Client: The target is profilin from Salmonella enterica, and the binder is a 93-residue minibinder.
Target sequence: MQHVDIRSQIITGAWEIDSDMKFCELHGDVAEVFNDATKSFVGVKYSPVLYVGKQVVSGCNYMFVCKQILSTEHKDTHVVKMVVYKPVAGKAEILSVEQLL
Starting binder sequence: SKEDKKLIKKLEVIIKNRKAFYKLIKDTHDELGPEAKFNVKTIEEIIAVFDAFILQAEKKVKDKEAAEKLIKKYRKHKKEMKKLLKKIKKEQQ

A model of the two together, with the target as the first chain:
Amino acid sequence: MQHVDIRSQIITGAWEIDSDMKFCELHGDVAEVFNDATKSFVGVKYSPVLYVGKQVVSGCNYMFVCKQILSTEHKDTHVVKMVVYKPVAGKAEILSVEQLL
Amino acid sequence: SKEDKKLIKKLEVIIKNRKAFYKLIKDTHDELGPEAKFNVKTIEEIIAVFDAFILQAEKKVKDKEAAEKLIKKYRKHKKEMKKLLKKIKKEQQ
């Protein structure tokens, strides 16, 4: 029953920003979420540029701007918008990656 | 008030980060010129999130005079970003 209500909250949740974020550095729980979501990929490295904010859902969604660096010979690099979902319990998951440039 | 101090601090951080995002886009555009292919729709989505945060904080602040300097700065940054994105859209048409 609460499953349906939780999904409604996800759609309507407000985004929040932590006051102690620094450009190109992540701290605290936000850093843990980003690292948890991104550290296990092969062939790509994600380097944080900016933490945009979080949205309270059943868990939290976190929005980042980050570098996407491919393990190609030329180290092809893109700037992307990334949304990470961190459930109340469990591993953080990347929900979306959209290229900005 | 003391409650307002926390909101003003959040507002300051949000506005600073929004400006940093503008600077990322501006500096890349200046360096690469028309060769930089920006996804303007995605940039506008990020800006909308920043603007929503600023609107929320602004509505909650009781002492509007205390936040006035920050909101004036934000409105200036908003005009700068709008001008930059308009230029990029025209170049990419």
Every structure and every change in binding discussed here is computed by a structure prediction model; none is measured.

Client: Begin with I43M+E45P. Both residues sit on the binder's helix 2: I43 only grazes the target's L100, while E45 forms a salt bridge with the target's K81 and lies near its like-charged E98. What is this double swap predicted to do to affinity?

Consultant: Reduce it. M43 now packs against L100, but P45 hardly meets K81, and the binder's nearby T42 loses its hydrogen bond to E98. Proline carries no charge to pair with K81 and fits poorly inside a helix, which probably outweighs the gain at 43. The starting design stays the incumbent.

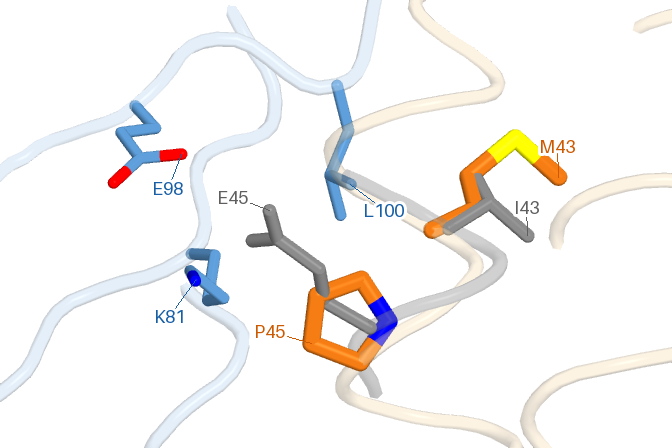
Close-up of E45P and I43M near the target's K81, E98 and L100, with the old side chains gray, the new ones orange and the target's residues blue. Dashes in these pictures mark polar contacts in a single prediction; only those that persist from model to model count as bonds in the text.

Client: Next, F21W+K37I. F21, on helix 1, packs on the target's L50, V65 and L100; K37, in the loop, skims L100 and L101. How should this mutant rank against the incumbent in predicted binding?

Consultant: Far below it. The model settles on no trustworthy placement, so there are no new contacts to read. Tryptophan is bulkier than phenylalanine and may not fit among L50, V65 and L100, but K37I changes too, so the blame can't be assigned. The incumbent stands.

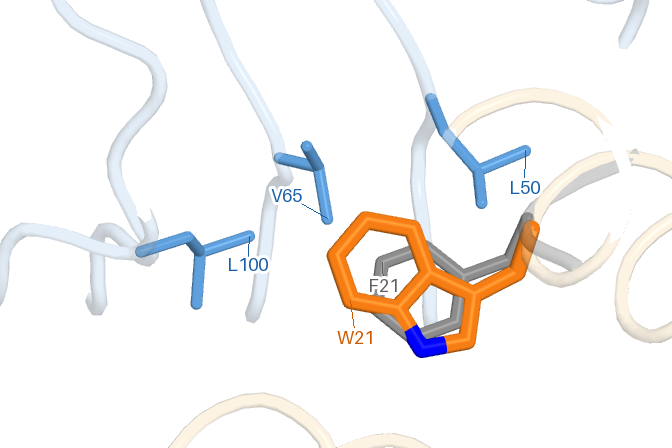
Close-up of F21W, laid onto the earlier design's pose, with the target's L50, V65 and L100.

Client: Now A20G+T28Y, both on helix 1. A20 packs on the target's F23, and T28 on its L101. Is predicted binding better or worse?

Consultant: Better, most likely. G20 gives up the contact with F23, while Y28 keeps L101 and adds the target's V79. The larger aromatic ring probably covers more of that greasy patch, though the two swaps aren't tested apart. Both carry forward in the new incumbent.

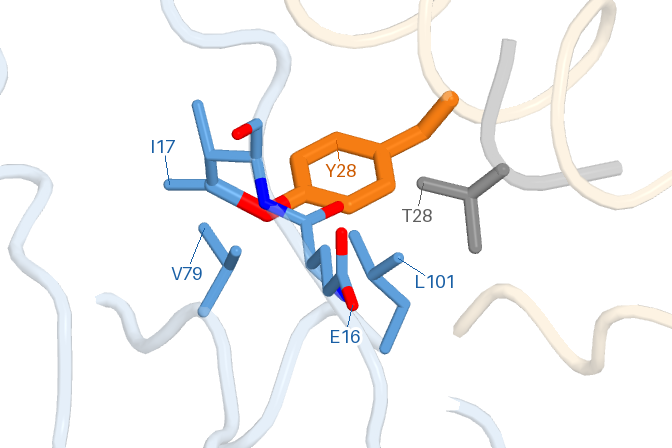
Close-up of T28Y, with the target's E16, I17, V79 and L101.

Client: On that design, K23V+V49Y. K23, on helix 1, has no steady contact with the target; V49, on helix 2, packs on the target's V52 and M63. What happens to predicted affinity?

Consultant: It drops. V23 still touches nothing on the target. Y49 reaches the target's I6 and W15, hydrogen-bonds to W15 and keeps M63, but loses V52, and the binder's I46 loses V52 as well. Tyrosine is probably too big for this spot, so its extra contacts come at the neighbors' expense. The incumbent is unchanged.

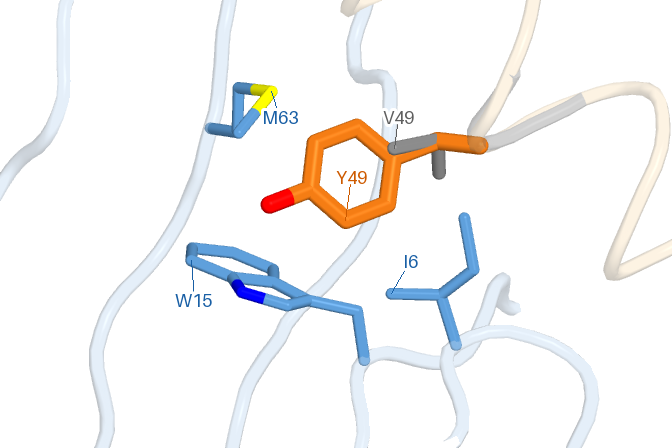
Close-up of V49Y, with the old binder laid onto the new pose, and the target's I6, W15 and M63.

Client: F53M+Y74H, then. F53, on helix 2, packs on the target's G53. Y74, on helix 3, has no steady target contact. Where does the mutant rank in predicted binding?

Consultant: Above the incumbent. M53 packs on the target's W15, E16 and V52, whereas H74 still makes no steady contact. A flexible, greasy methionine probably suits this mixed surface, although a contribution from Y74H can't be excluded. Both swaps are kept.

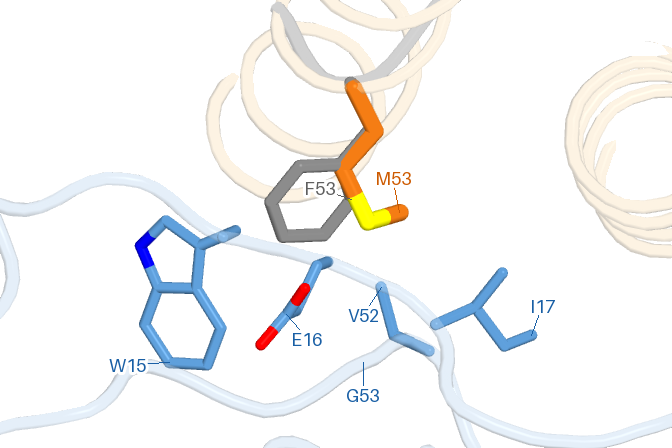
Close-up of F53M, with the old binder laid onto the new pose, and the target's W15, E16, I17, V52 and G53.

Client: Next come three swaps: L32F+E45R+V49I. L32, on helix 1, grazes the target's L101. E45 still pairs with K81 and sits near E98, and V49 packs on W15, V52 and M63. Does predicted binding improve or suffer?

Consultant: It suffers badly, most likely. No reliable pose emerges, so the new contacts are unknown. E45R puts a positive charge where the target's K81 is also positive, a plausible source of repulsion, but the three swaps can't be separated. The incumbent holds.

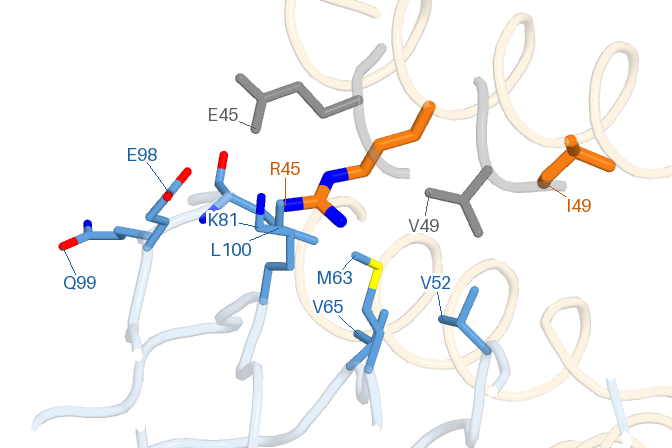
Close-up of V49I and E45R, laid onto the earlier design's pose, with the target's V52, M63, V65, K81, E98, Q99 and L100.

Client: K37A+F50A. K37 skims the target's L100 and L101 from the loop; F50, on helix 2, packs on its L50 and V52. What does the pair do to predicted affinity?

Consultant: Lowers it sharply. Again the model finds no dependable placement. Alanine is far smaller than phenylalanine and would leave much of the greasy surface at L50 and V52 uncovered, a likely cause, though K37A may contribute. Neither swap is carried forward.

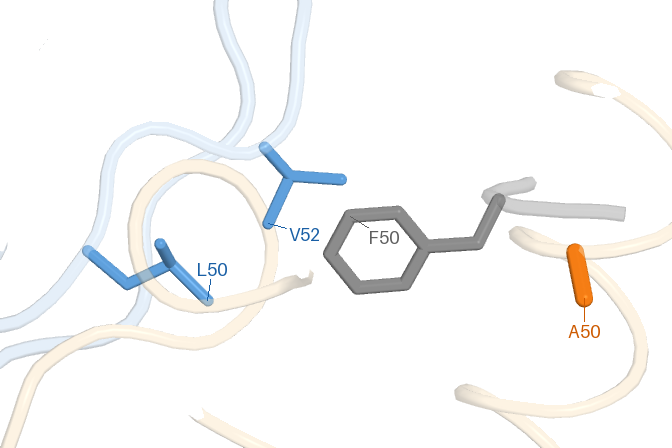
Close-up of F50A, laid onto the earlier design's pose, with the target's L50 and V52.

Client: What about tryptophan at two places, N17W+N39W? N17, on helix 1, packs on the target's L50. N39, in the loop, packs on L100, its side chain hydrogen-bonds to the backbone of Q99, and its own backbone bonds with that of L100. How does the mutant rank?

Consultant: Far below the incumbent, by prediction, with no trustworthy pose. Tryptophan is much larger than asparagine and lacks its amide group, so the bond to Q99 is probably lost. Which swap does more harm is unknown. The incumbent remains.

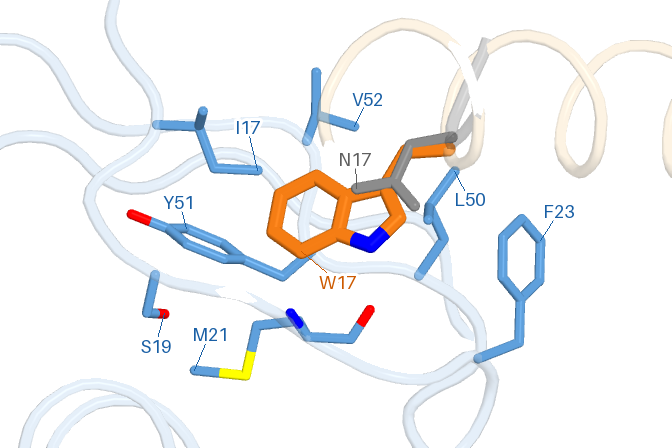
Close-up of N17W, laid onto the earlier design's pose, with the target's I17, S19, M21, F23, L50, Y51 and V52.

Client: R18F+I46V+A52S. R18, on helix 1, and A52, on helix 2, make no steady target contact. I46, on helix 2, packs on the target's V52, K81 and L100. Is predicted binding better or worse?

Consultant: Most likely neither. F18 and S52 remain without target contacts, and V46 keeps only K81. Meanwhile the binder's T42 packs on E98 and its I43 on L100. Those gains may offset what the smaller valine gives up. With no clear advantage, the incumbent stays.

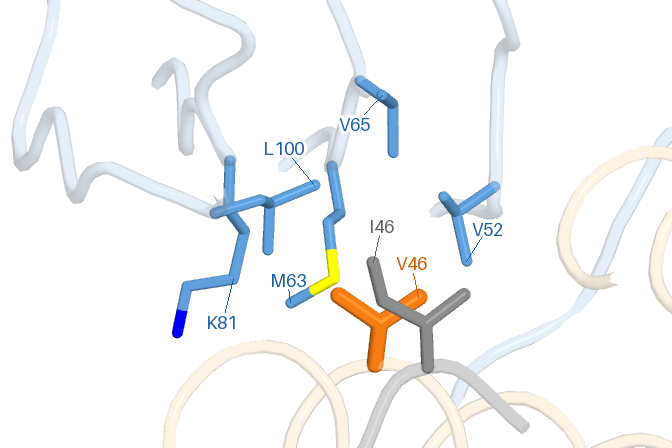
Close-up of I46V, with the target's V52, M63, V65, K81 and L100.

Client: A harsher change at that position: K37S+I46K. The incumbent's K37 grazes L100 and L101, and I46 packs on V52, K81 and L100. What is the predicted effect on affinity?

Consultant: A large loss, with no pose to trust. Lysine would bring a positive charge to a greasy site beside the target's own K81, which is the likelier problem, but K37S comes along and can't be cleared. The incumbent is unchanged.

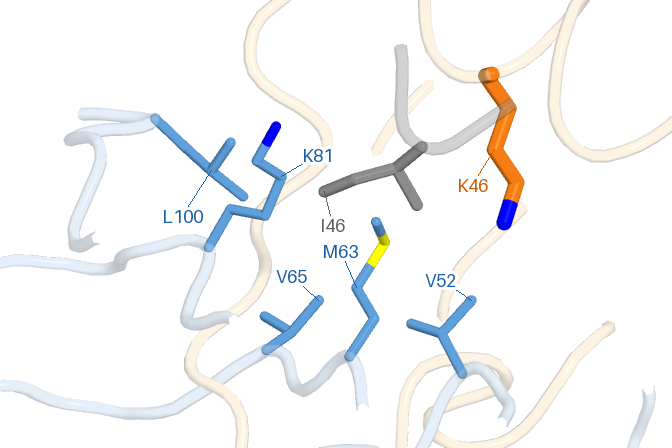
Close-up of I46K, laid onto the earlier design's pose, with the target's V52, M63, V65, K81 and L100.

Client: Y28F+L32I+Q56R. Y28 packs on the target's V79 and L101, L32 grazes L101, and Q56, on helix 2, lightly meets A14 and W15. How should this one rank in predicted binding?

Consultant: Far below the incumbent. The whole pose shifts: none of the three new residues keeps a steady target contact, and the binder's L24 loses V49. Y28F removes only a hydroxyl, so simple chemistry doesn't explain so large a drop, and the swaps can't be untangled. The incumbent stands.

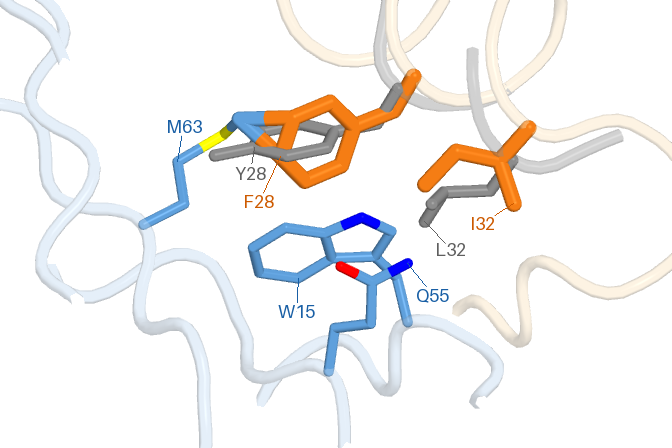
Close-up of Y28F and L32I, with the old binder laid onto the new pose, and the target's W15, Q55 and M63.

Client: M53E+Q56D. M53 packs on the target's W15, E16 and V52; Q56 has its light touch on A14 and W15. Does predicted binding get better or worse?

Consultant: Worse, most likely. E53 packs on E16 and I17 and hydrogen-bonds to the backbone of I17, while D56 makes no steady contact. Elsewhere, N17, V49 and F50 of the binder gain contacts, but F21 loses L50 and L24 loses V49. Two added negative charges near the target's E16 probably repel it. Methionine stays at 53.

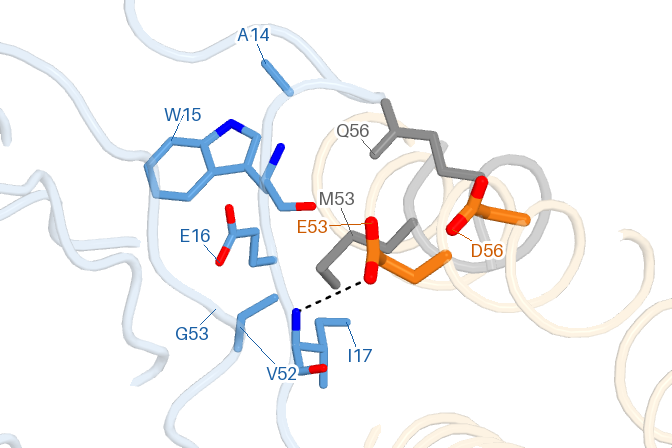
Close-up of M53E and Q56D, with the target's A14, W15, E16, I17, V52 and G53.

Client: And K9I+M53F, which puts phenylalanine back at 53? K9, on helix 1, has no steady target contact, and M53's contacts are as before. What does this do to predicted affinity?

Consultant: Reduces it greatly. F53 packs on the target's W15, E16, I17 and G53 but not V52, and I9 touches nothing steadily. The contact list isn't poor, so it doesn't explain the size of the loss. The direction does agree with the earlier gain from F53M, though each test has a second swap. The incumbent holds.

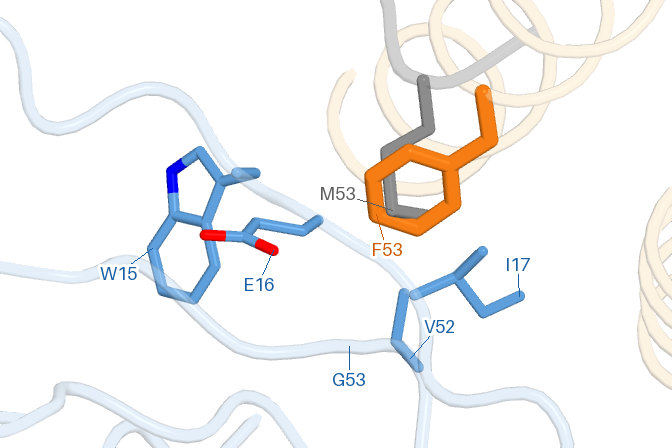
Close-up of M53F, with the target's W15, E16, I17, V52 and G53.

Client: R18F+A52S return, now with K59A and with I46 left alone. R18, A52 and K59, the last also on helix 2, all lack steady target contacts. Where does the mutant rank?

Consultant: Above the incumbent, by prediction. The new residues don't touch the target either. The gains lie elsewhere: the binder's K16 forms a salt bridge with the target's D20 and a hydrogen bond to the backbone of M21, and I43 packs on L100. The opposite charges of K16 and D20 probably help, but the contacts don't show how the swaps bring this about. All three carry forward.

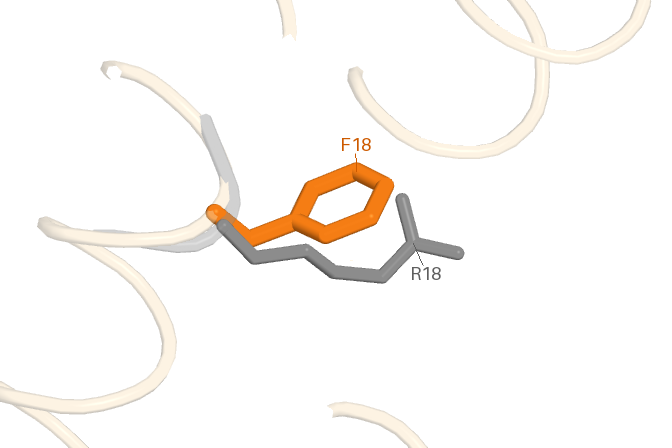
Close-up of R18F, where no target residue is close enough to be drawn.

Client: On this new incumbent, F21W+I43F. F21 packs on the target's L50, V65 and L100, and I43 on L100. Is predicted binding better or worse?

Consultant: Much worse, most likely. W21 keeps L50 but loses V65 and L100; F43 still packs on L100. K16 also loses its salt bridge to D20 and its bond to M21, and V13 trades D20 for S19. The larger tryptophan probably fits this pocket badly, in line with the earlier F21W result, though I43F clouds the test. The incumbent stays.

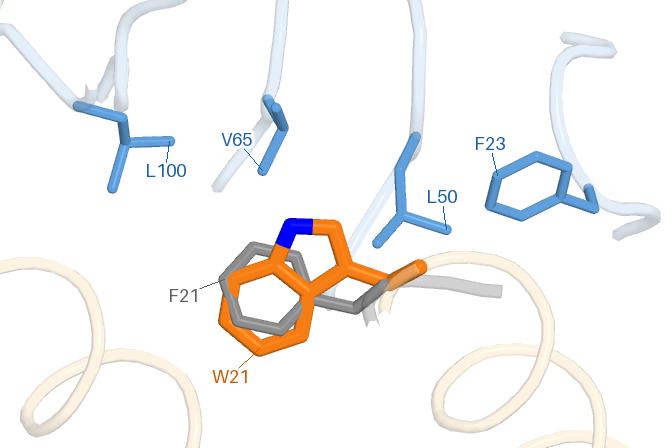
Close-up of F21W, with the target's F23, L50, V65 and L100.

Client: I14Y+L24F+F50V. On helix 1, I14 packs on the target's I17 and L24 on its V49; on helix 2, F50 packs on V52. What happens to predicted affinity?

Consultant: It falls a long way. Y14 keeps I17, and F24 spreads over F23, V49, K67 and V79, but V50 scarcely meets V52. The binder's K10 loses its salt bridge with E16, and K16 loses its bonds to D20 and M21. The lost charge pairs probably outweigh F24's added packing; no single swap can be blamed. The incumbent remains.

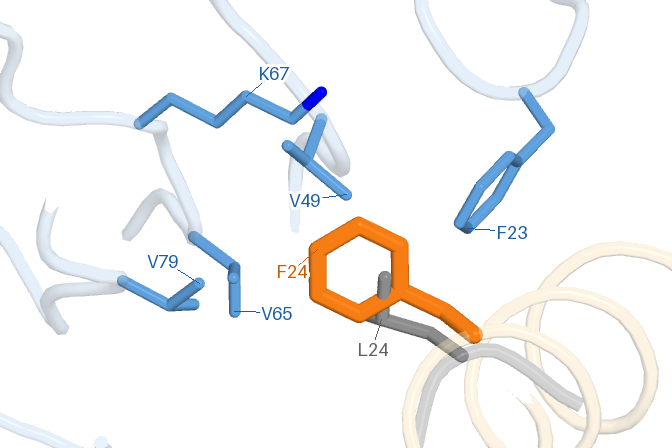
Close-up of L24F, with the target's F23, V49, V65, K67 and V79.

Client: Y28D+V49T. Y28 packs on the target's V79 and L101, and V49 on W15, V52 and M63. How does this mutant rank in predicted binding?

Consultant: Level with the incumbent. D28 keeps L101 but not V79, and T49 keeps all three of V49's contacts. L32 gains L101, while L24 loses V49. Threonine is close to valine in size, which probably explains why it is tolerated. The incumbent is retained.

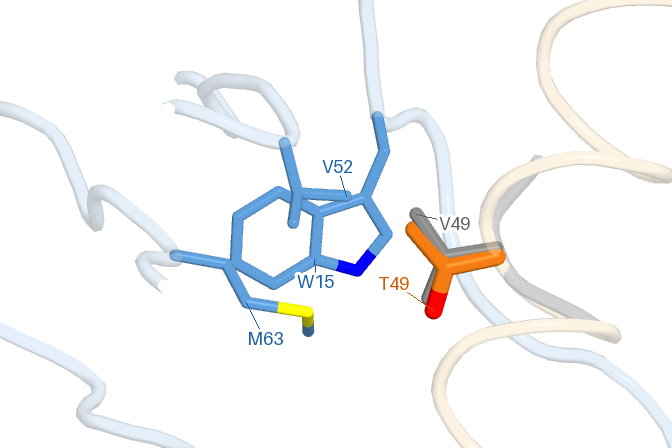
Close-up of V49T, with the target's W15, V52 and M63.

Client: Which design is the overall best, then?

Consultant: The one carrying A20G+T28Y+F53M+Y74H+R18F+A52S+K59A, predicted to bind far better than the start.
Best binder sequence: SKEDKKLIKKLEVIIKNFKGFYKLIKDYHDELGPEAKFNVKTIEEIIAVFDSMILQAEAKVKDKEAAEKLIKKHRKHKKEMKKLLKKIKKEQQ

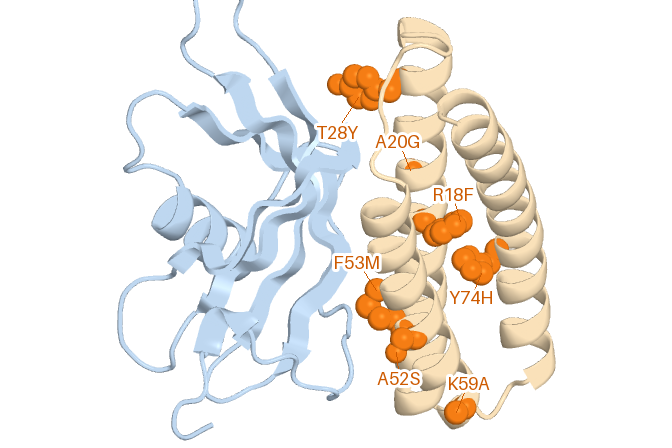
The whole final complex, with the target pale blue, the binder pale orange and the side chains that differ from the start shown as orange spheres.

Client: What does this target want from a binder?

Consultant: The predictions favor a greasy center with charges matched around it. F21 covers the target's L50, V65 and L100, and F50 covers V52. Both mutants with tryptophan at 21, and both with a smaller residue at 50, fall far behind, always with other swaps present.

Position 49 favors a compact side chain: valine and threonine serve, while tyrosine, and isoleucine in a mixed mutant, do worse. Position 46 seems to want a greasy residue; valine passes, but lysine appears in a failing pair. At 53, methionine is favored over phenylalanine and glutamate. Position 28 is less settled: tyrosine arrives with a gain, yet aspartate ranks level in its pair.

At the rim, the predictions favor lysines at 10 and 16 facing the target's E16 and D20, and a glutamate at 45 facing K81. N39 is best left in place for its bonds to Q99 and L100.

What to avoid is oversized side chains in the snug spots, lysine in the greasy center, and negative charge near E16. K37 is a caution: every mutant that changes it does far worse, but always alongside a change at a contact position, so its own role remains open.